# Fitting a minibinder to an XRE family regulator

Our starting design is an 84-residue helical minibinder that rests mainly through its second and fourth helices on an XRE family transcriptional regulator from Nevskiaceae.

Target sequence: MPRSRKSRYADEYRVLLELLADARIASGITQVELSKKTGTSQGMLSKIERGVVRIDMADLLDYIDGIGADPIAFMTSYLKAIGWKPSGKKRKS

Starting binder: SYEAVLELLDFLNRGDLPGLGLMTFTRLVEIILALAADDDDDDDVKRIKRAAKRILRREKRYFERKGYKKYVKFFDQLIDMLDQ

In silico complex, binder last:
Amino acid sequence: MPRSRKSRYADEYRVLLELLADARIASGITQVELSKKTGTSQGMLSKIERGVVRIDMADLLDYIDGIGADPIAFMTSYLKAIGWKPSGKKRKS
Amino acid sequence: SYEAVLELLDFLNRGDLPGLGLMTFTRLVEIILALAADDDDDDDVKRIKRAAKRILRREKRYFERKGYKKYVKFFDQLIDMLDQ
């Protein structure tokens, strides 16, 4: 059976969270340091990264800002990771 | 197809929905990035860009009202990508 749309969103959401944690680690910022920048407790950041609590768009943007990353670059990486294929050229249709 | 994208964007514009859900927003960003890479001056592309910008301005205003002013720049950057 093909996966349902709801199941596909759950997989994509997991990839989003994995890339957030990867970006934080690549930036050299600990959860404790990020908690001070965002005002979100370290315990909550741990739950977010493990997918225990669901985040909204403001939470995502706060996280990205707190690690000093570019939100457009992050979103591009996420989309590529879930199979988005940027076209360098679009055919006229 | 362009028609399917326009129908989605028209639906989002007609829905008086303050604040898009996170995963719906990621789909909008996907559309925006695809549009920004498109050099086509087609009427359908122009219509899609206009519809996407309307949604982005609405979300920008929503964030402003909620006190998230630091993220207005993010929405402006997405809008600017469509004005190329």
């Amino acid at each position: 059976m093909p996966r349902s749309r709801k199941s596909r969103y759950a997989d994509e959401y997991r990839v989003l969270l994995e890339l957030l944690a990867d970006a934080r680690i690549a930036s050299g910022i600990t959860q404790v340091e990020l908690s001070k920048k965002t005002g979100t407790s370290q315990g909550m950041l741990s739950k977010i990264e493990r997918g225990v609590v669901r985040i909204d768009m403001a939470d995502l943007l706060d996280y990205i800002d707190g690690i000093g990353a570019d939100p457009i670059a992050f979103m591009t990486s996420y989309l590529k990771a879930i199979g988005w294929k940027p076209s360098g050229k679009k055919r006229k249709s | 197809s362009y028609e399917a994208v326009l129908e989605l964007l028209d639906f989002l514009n007609r829905g008086d929905l303050p604040g898009l859900g996170l995963m719906t927003f990621t789909r909008l960003v996907e559309i925006i990035l695809a549009l920004a890479a498109d050099d086509d001056d087609d009427d359908d592309v122009k219509r899609i860009k206009r519809a996407a910008k309307r949604i982005l301005r609405r979300e920008k205003r929503y964030f402003e009202r909620k006190g998230y002013k630091k993220y207005v720049k993010f929405f402006d950057q997405l809008i600017d990508m469509l004005d190329q």

The binder's second helix runs from Leu22, beside target Tyr13, past target Met57 and Met75, to Leu33, beside target Trp84. Its fourth helix lays Phe74, Leu78 and Met81 against target Ile72, while Lys70 and Tyr71 meet the target's acidic Asp65 and Asp62.

All the structures and binding effects we discuss are computed predictions, and none has been measured. Each variant is built from, and compared with, the best design so far, which we call the reference. Substitutions are always in the binder.

## 1. L22M and D40Y

L22M with D40Y scores far below the reference. Leu22 sits among target Tyr13, Leu16, Ile55, Met57 and Leu60, while loop residue Asp40 only grazes target Lys92. The variant cannot be placed reliably. Flexible methionine may suit that hydrophobic patch less well than branched leucine, though the tyrosine could also be responsible.

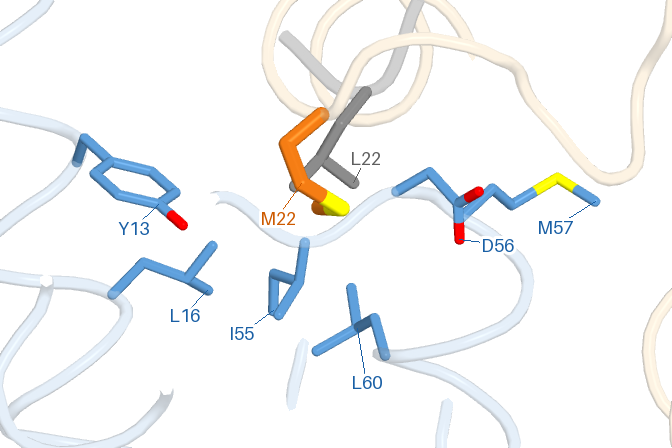
L22M beside target Tyr13, Leu16 and Met57, with the old side chain gray, the new one orange and target residues blue. The close-ups each come from a single predicted structure, whose polar contacts are dashed; the discussion ignores those that don't recur across predictions.

## 2. Y2F and E30T

This pair, Y2F and E30T, also scores far below the reference. Position 2 gives up only a glancing touch on target Ser93, and Thr30 meets target Leu79 and Trp84 just as Glu30 does. The contacts leave the drop unexplained.

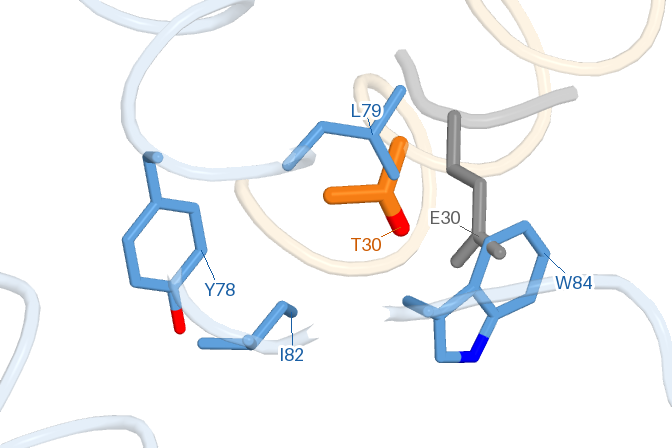
E30T with target Leu79 and Trp84.

## 3. M23E, K70R and K73R

Together, M23E, K70R and K73R score below the reference. The binder repositions, and residue 23 trades target Glu12 and Tyr13 for Tyr9. Arg70 forms salt bridges to both target Asp62 and Asp65, where lysine reaches only Asp65, and position 73 has no lasting partner either way. Binder Tyr68 loses target Ala58, so the rearrangement may cost more than the extra bridge returns.

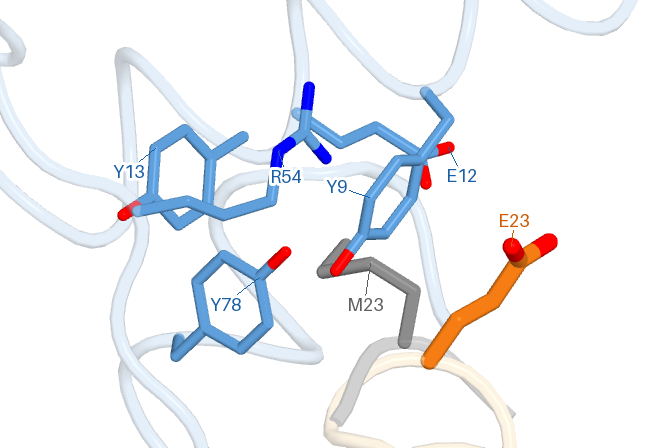
M23E with target Tyr9, Glu12, Tyr13 and Arg54.

## 4. M23L, A37H and L78E

With M23L, A37H and L78E, the variant scores far below the reference and has no dependable placement. Met23 normally lies against target Glu12 and Tyr13, and Ala37 has no regular partner. One suspect is Glu78, which puts a charge where leucine covers the target's hydrophobic Ile72.

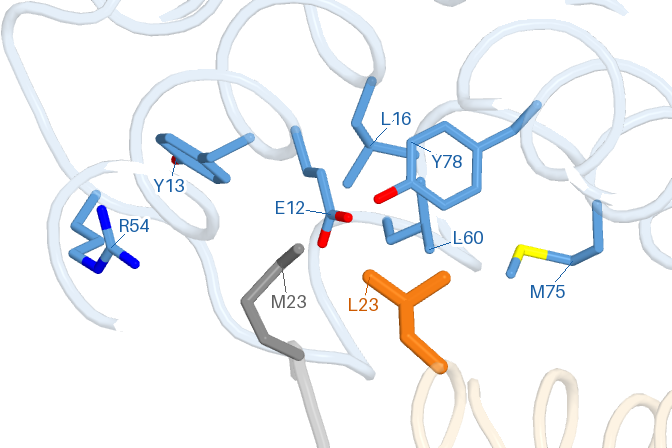
M23L laid onto the earlier design's pose, near target Glu12, Tyr13 and Tyr78.

## 5. L22W, F75P and Q77S

L22W, F75P and Q77S give a variant that scores far below the reference. Its position is too uncertain to read contacts from. Tryptophan adds bulk beside target Tyr13, and serine shortens a side chain that reaches target Ile72. Proline removes the ring touching target Met57 and, lacking a backbone NH, may disrupt the fourth helix.

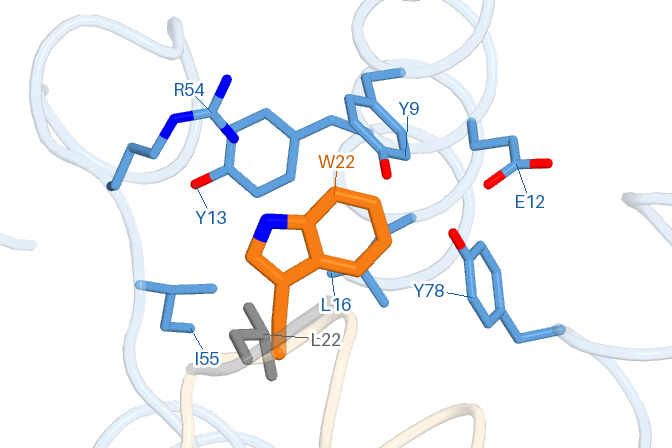
L22W with target Tyr13, Leu16 and Ile55.

## 6. K70L and L78K

Combining K70L and L78K scores far below the reference, again with no trustworthy complex. Leucine cannot keep the salt bridge to target Asp65, and lysine brings a charge to target Ile72. Both plausibly mismatch the surface they face.

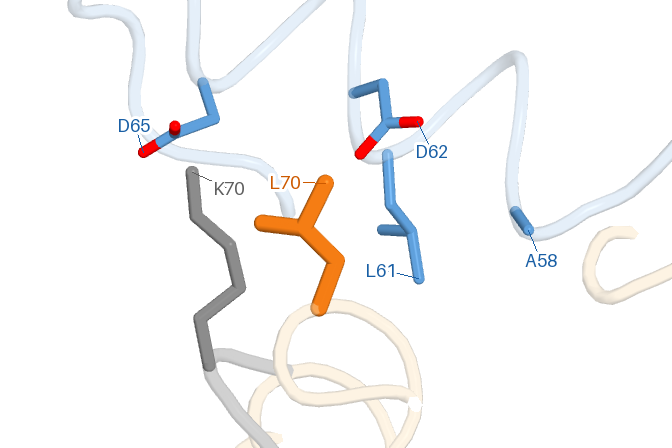
K70L laid onto the earlier design's pose, near target Asp62 and Asp65.

## 7. D38E, K70R and Y71Q

D38E, K70R and Y71Q score above the reference. Tyr71 spreads across target Leu61, Asp62 and Asp65, hydrogen bonding to the side chain and backbone of Asp62. The slimmer Gln71 keeps a bond to Asp62 and finds the backbone of target Ala58, while Arg70 bridges both aspartates. Glu38 lets go of target Lys90.

As the binder resettles, its Phe25 gains target Leu61, although Leu22 and Met23 give up some contacts. Since Arg70 also appears in variant 3, the gain may depend on its neighbours, perhaps because glutamine leaves it room. We carry all three substitutions forward as the new reference.

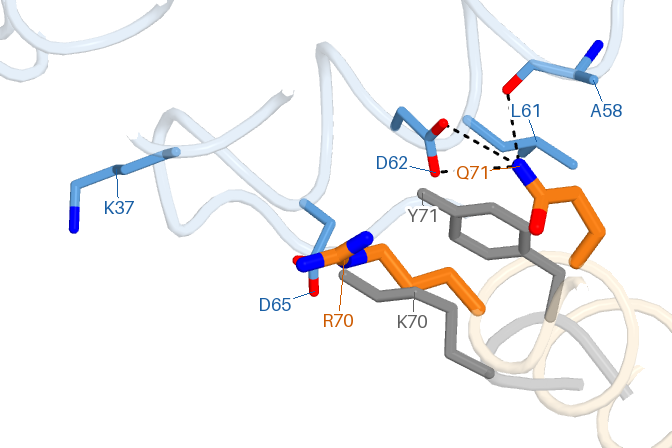
Y71Q and K70R with target Ala58, Leu61, Asp62 and Asp65.

## 8. L22F, Q71Y and F74I

The trio L22F, Q71Y and F74I scores far below the new reference, and no clear binding mode emerges. It enlarges the residue facing target Tyr13 and Leu16, removes the glutamine that bonds to target Ala58, and takes away the ring spanning target Leu61, Pro71 and Ile72. Any of these could matter.

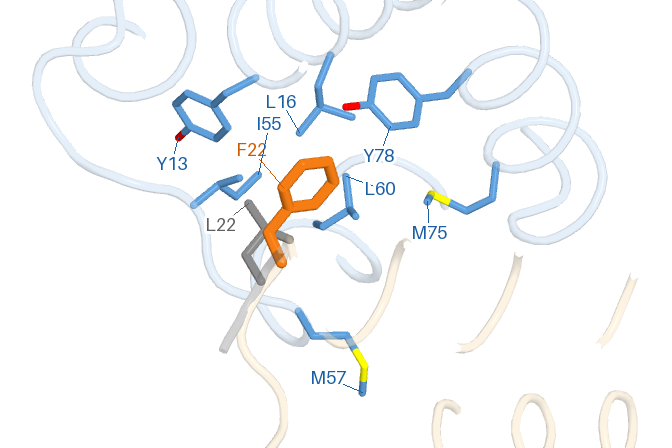
L22F with target Tyr13, Leu16 and Met57.

## 9. F25W and V29S

F25W plus V29S scores far below the reference. Phe25 touches target Met57, Leu61 and Met75, whereas the larger tryptophan keeps only Met57. Small, polar Ser29 merely brushes Met75, which valine covers. Binder Leu22 and Phe74 pick up Met57, but Leu33 loses target Thr76. Poorer hydrophobic fit along the second helix is a likely explanation.

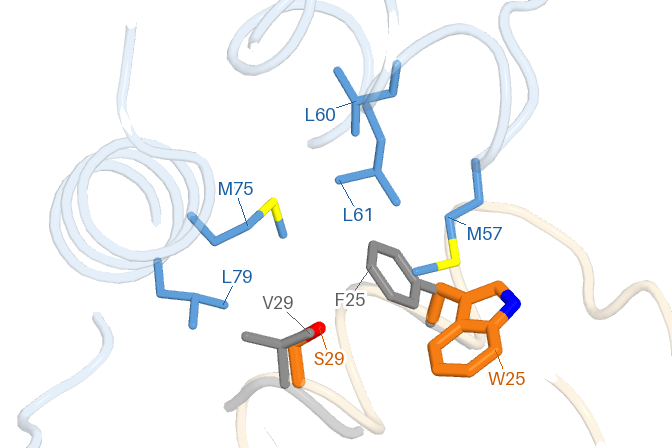
F25W and V29S with target Met57, Leu61 and Met75.

## 10. F74V and F75L

The variant carrying F74V and F75L scores far below the reference and finds no convincing seat. Both side chains stay hydrophobic, but they replace the rings that cover target Leu61, Pro71, Ile72 and Met57. Size and shape probably count here as well as greasiness.

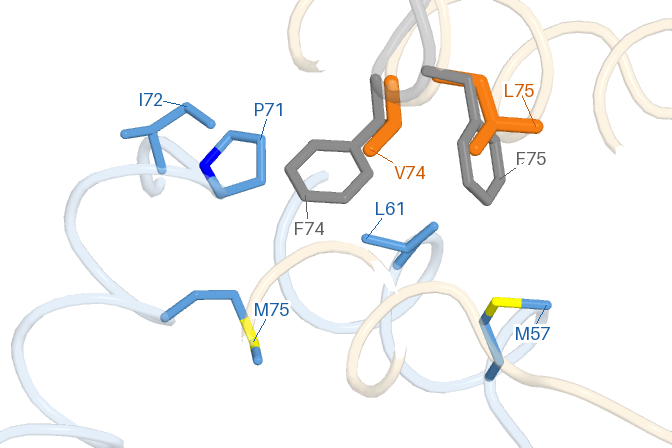
F74V and F75L laid onto the earlier design's pose, near target Met57, Leu61 and Ile72.

## 11. L20V, Q71H and Q77L

L20V, Q71H and Q77L together score below the reference. His71 still hydrogen bonds to target Asp62 but misses the Ala58 backbone. Val20 drops a faint contact with target Met57, and Leu77 settles against target Ile72. Binder Leu22 and Met23 regain partners, while Phe25, Leu33 and Tyr68 each lose some contact. The missing backbone bond may contribute.

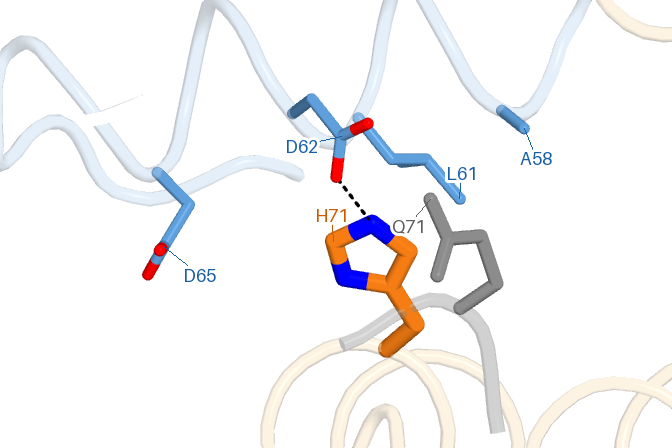
Q71H with target Ala58, Leu61 and Asp62.

## 12. L33Y and L78V

Pairing L33Y with L78V scores far below the reference, leaving the binder's placement unresolved. Tyrosine may crowd target Thr76 and Trp84, where Leu33 sits. Valine may fall short of target Ile72, and it is also a weaker helix former than leucine.

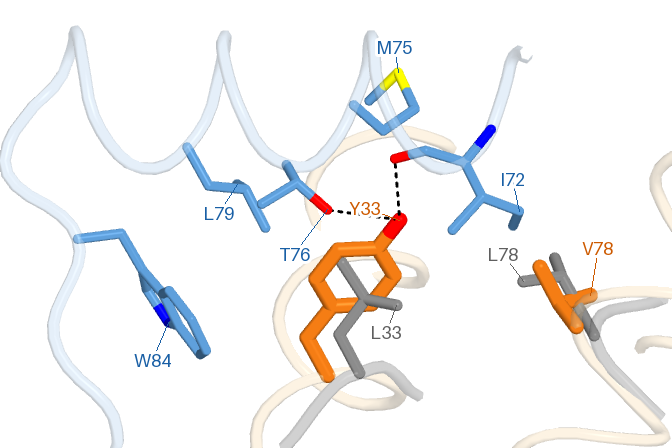
L33Y and L78V with target Ile72, Thr76 and Trp84.

## 13. V29W and F74Y

V29W with F74Y scores far below the reference. Trp29 extends beyond target Met75 to Leu61, Pro71 and Ile72, ground that Phe74 occupies in the reference. Tyr74 leaves Ile72 and hydrogen bonds to target Asp65. Binder Lys73 gains a salt bridge to that aspartate, but Arg70 loses its own. The new contacts seem to displace better ones.

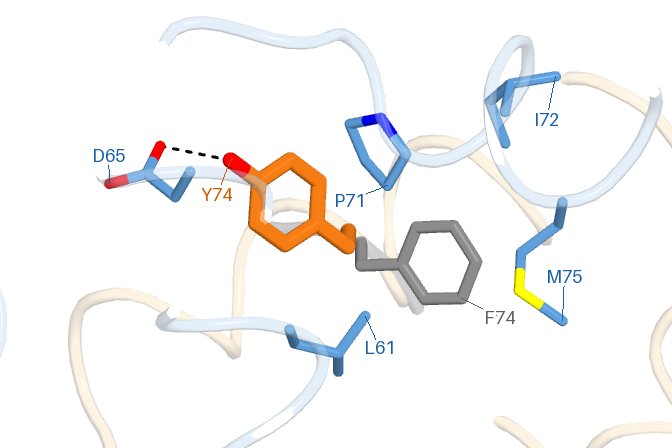
F74Y with target Leu61, Asp65, Pro71 and Ile72.

## 14. E30P and E38I

With E30P and E38I, the design scores far below the reference and cannot be positioned with confidence. Loop residue Glu38 has no consistent partner to lose. Proline, however, lands within the second helix, and may distort it where Glu30 meets target Leu79 and Trp84.

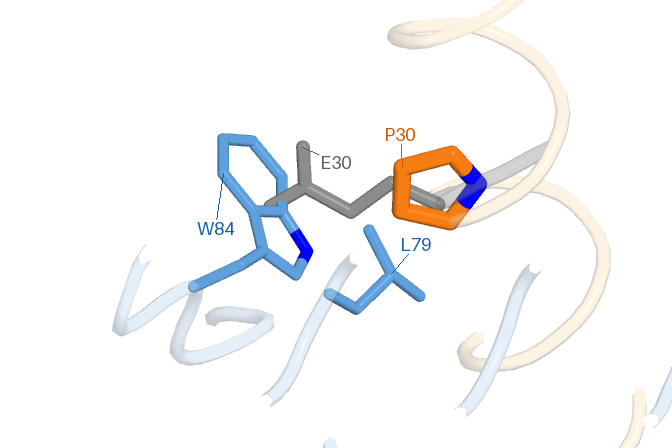
E30P with target Leu79 and Trp84.

## 15. F63I and F74M

F63I and F74M score far below the reference. Phe63, on the third helix, rests against target Met57 and Ala58, and Phe74 against Leu61, Pro71 and Ile72. Neither replacement holds a lasting contact. The binder moves, and Arg70 loses its bridge to target Asp62, suggesting that one or both rings help seat the interface.

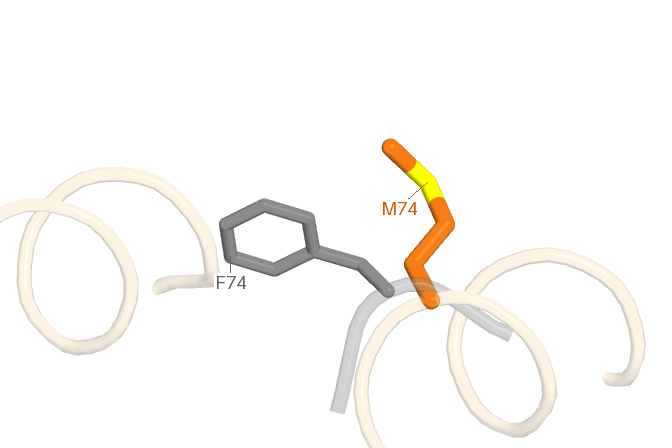
F74M, with the old binder laid onto the new pose and no target residue near enough to draw.

## 16. V29L and Q71N

V29L combined with Q71N scores below the reference. Leu29 keeps target Met75 and adds Leu79, but neighbouring binder Phe25 and Thr26 lose target Leu61 and Met75, respectively. Asn71, one carbon shorter than glutamine, bonds to target Asp62 yet misses the Ala58 backbone, as histidine does. Reach may therefore matter at this position.

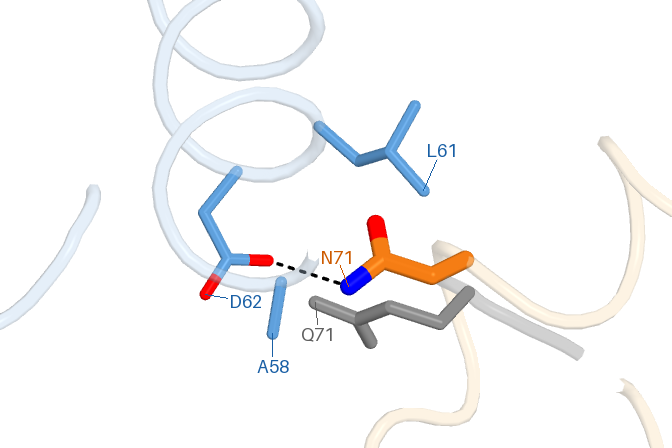
Q71N with target Ala58, Leu61 and Asp62.

## 17. M23E and T26I

M23E with T26I scores above the reference. By now Met23 only skims the target, whereas Glu23 forms a salt bridge with target Arg54. Ile26 gives up target Met75 but keeps Tyr78, offering that ring a fully nonpolar side chain in place of threonine. Binder Leu22 loses target Leu16.

In variant 3, Glu23 meets target Tyr9 and makes no such bridge, so its value probably depends on how the binder sits. We cannot divide the credit, and both substitutions enter the new reference.

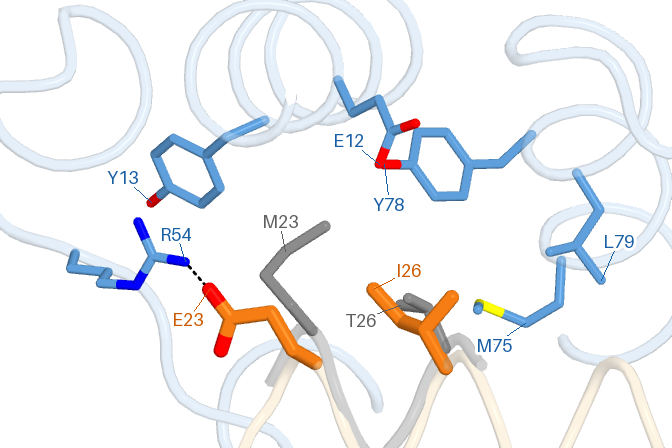
T26I and M23E with target Arg54, Met75 and Tyr78.

## 18. L22F and F25W

The pair L22F and F25W scores far below this reference. Phe22 spreads from target Tyr13 to Leu16, Ile55, Asp56, Met57 and Leu60. Trp25 again loses target Leu61, and binder Phe63 and Phe75 both come off Met57. The added bulk may be prying the other rings away.

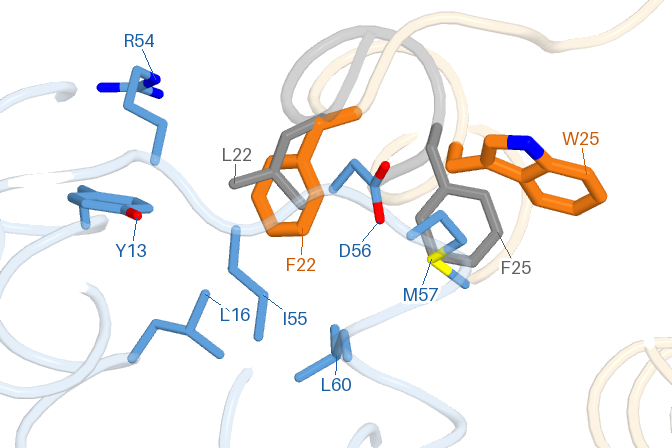
L22F and F25W with target Tyr13, Leu16, Met57 and Leu60.

## 19. E38W, R70H and Q77Y

E38W, R70H and Q77Y score below the reference. Here Arg70 bridges target Asp62 and Asp65 and bonds to the backbone of target Lys37. Shorter, mostly neutral histidine holds only Asp65, through a hydrogen bond. Trp38 just grazes target Lys90, which Glu38 now rests against. Tyr77 takes up target Ile72 as binder Leu78 and Met81 lose it. Either the lost salt bridges or this exchange could explain the decline.

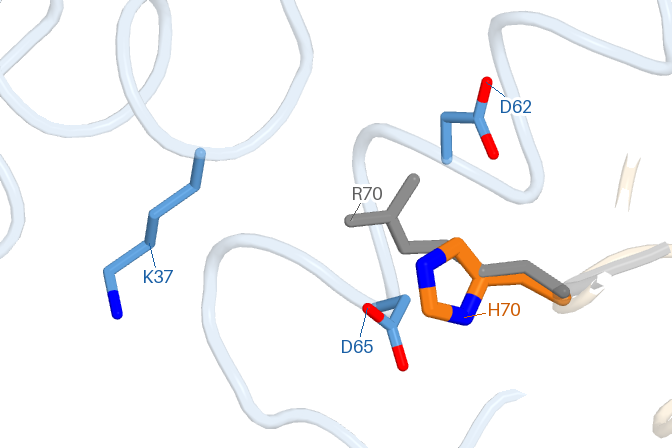
R70H with target Lys37, Asp62 and Asp65.

## What this target asks of a binder

The best design overall is variant 17, carrying M23E, T26I, D38E, K70R and Y71Q. It scores above the starting design, and its interface is predicted with confidence.

Final binder: SYEAVLELLDFLNRGDLPGLGLETFIRLVEIILALAAEDDDDDDVKRIKRAAKRILRREKRYFERKGYKRQVKFFDQLIDMLDQ

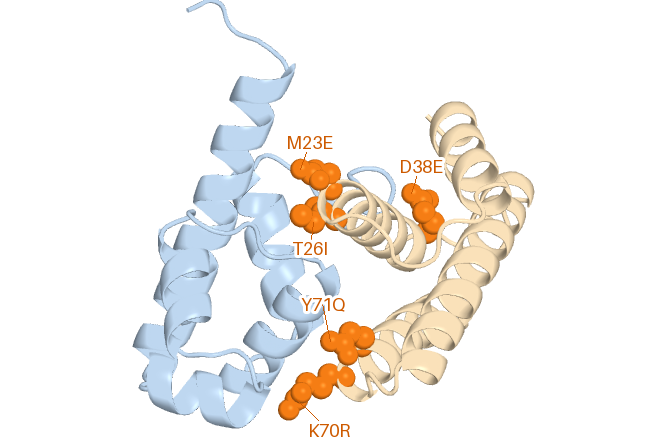
The final complex, with the target pale blue, the binder pale orange and side chains that differ from the start as orange spheres.

Because substitutions always come in groups, our lessons about single positions are inferences. The predictions favor a closely fitted hydrophobic centre, with binder phenylalanines at 25, 63, 74 and 75 covering target Met57, Leu61 and Ile72. Around them they favor medium-sized aliphatic residues: Leu22 on target Tyr13, Ile26 on Tyr78, Val29 on Met75, Leu33 on Thr76 and Trp84, and Leu78 on Ile72.

At the edges, they favor long polar side chains. Binder Arg70 spans target Asp62 and Asp65, Gln71 links Asp62 with the Ala58 backbone, and Glu23 pairs with target Arg54.

The predictions argue against extra bulk at binder positions 22, 25 and 29, replacing the central phenylalanines, charges facing target Ile72, and proline within the interface helices. Above all, they favor new contacts that leave the central fit intact.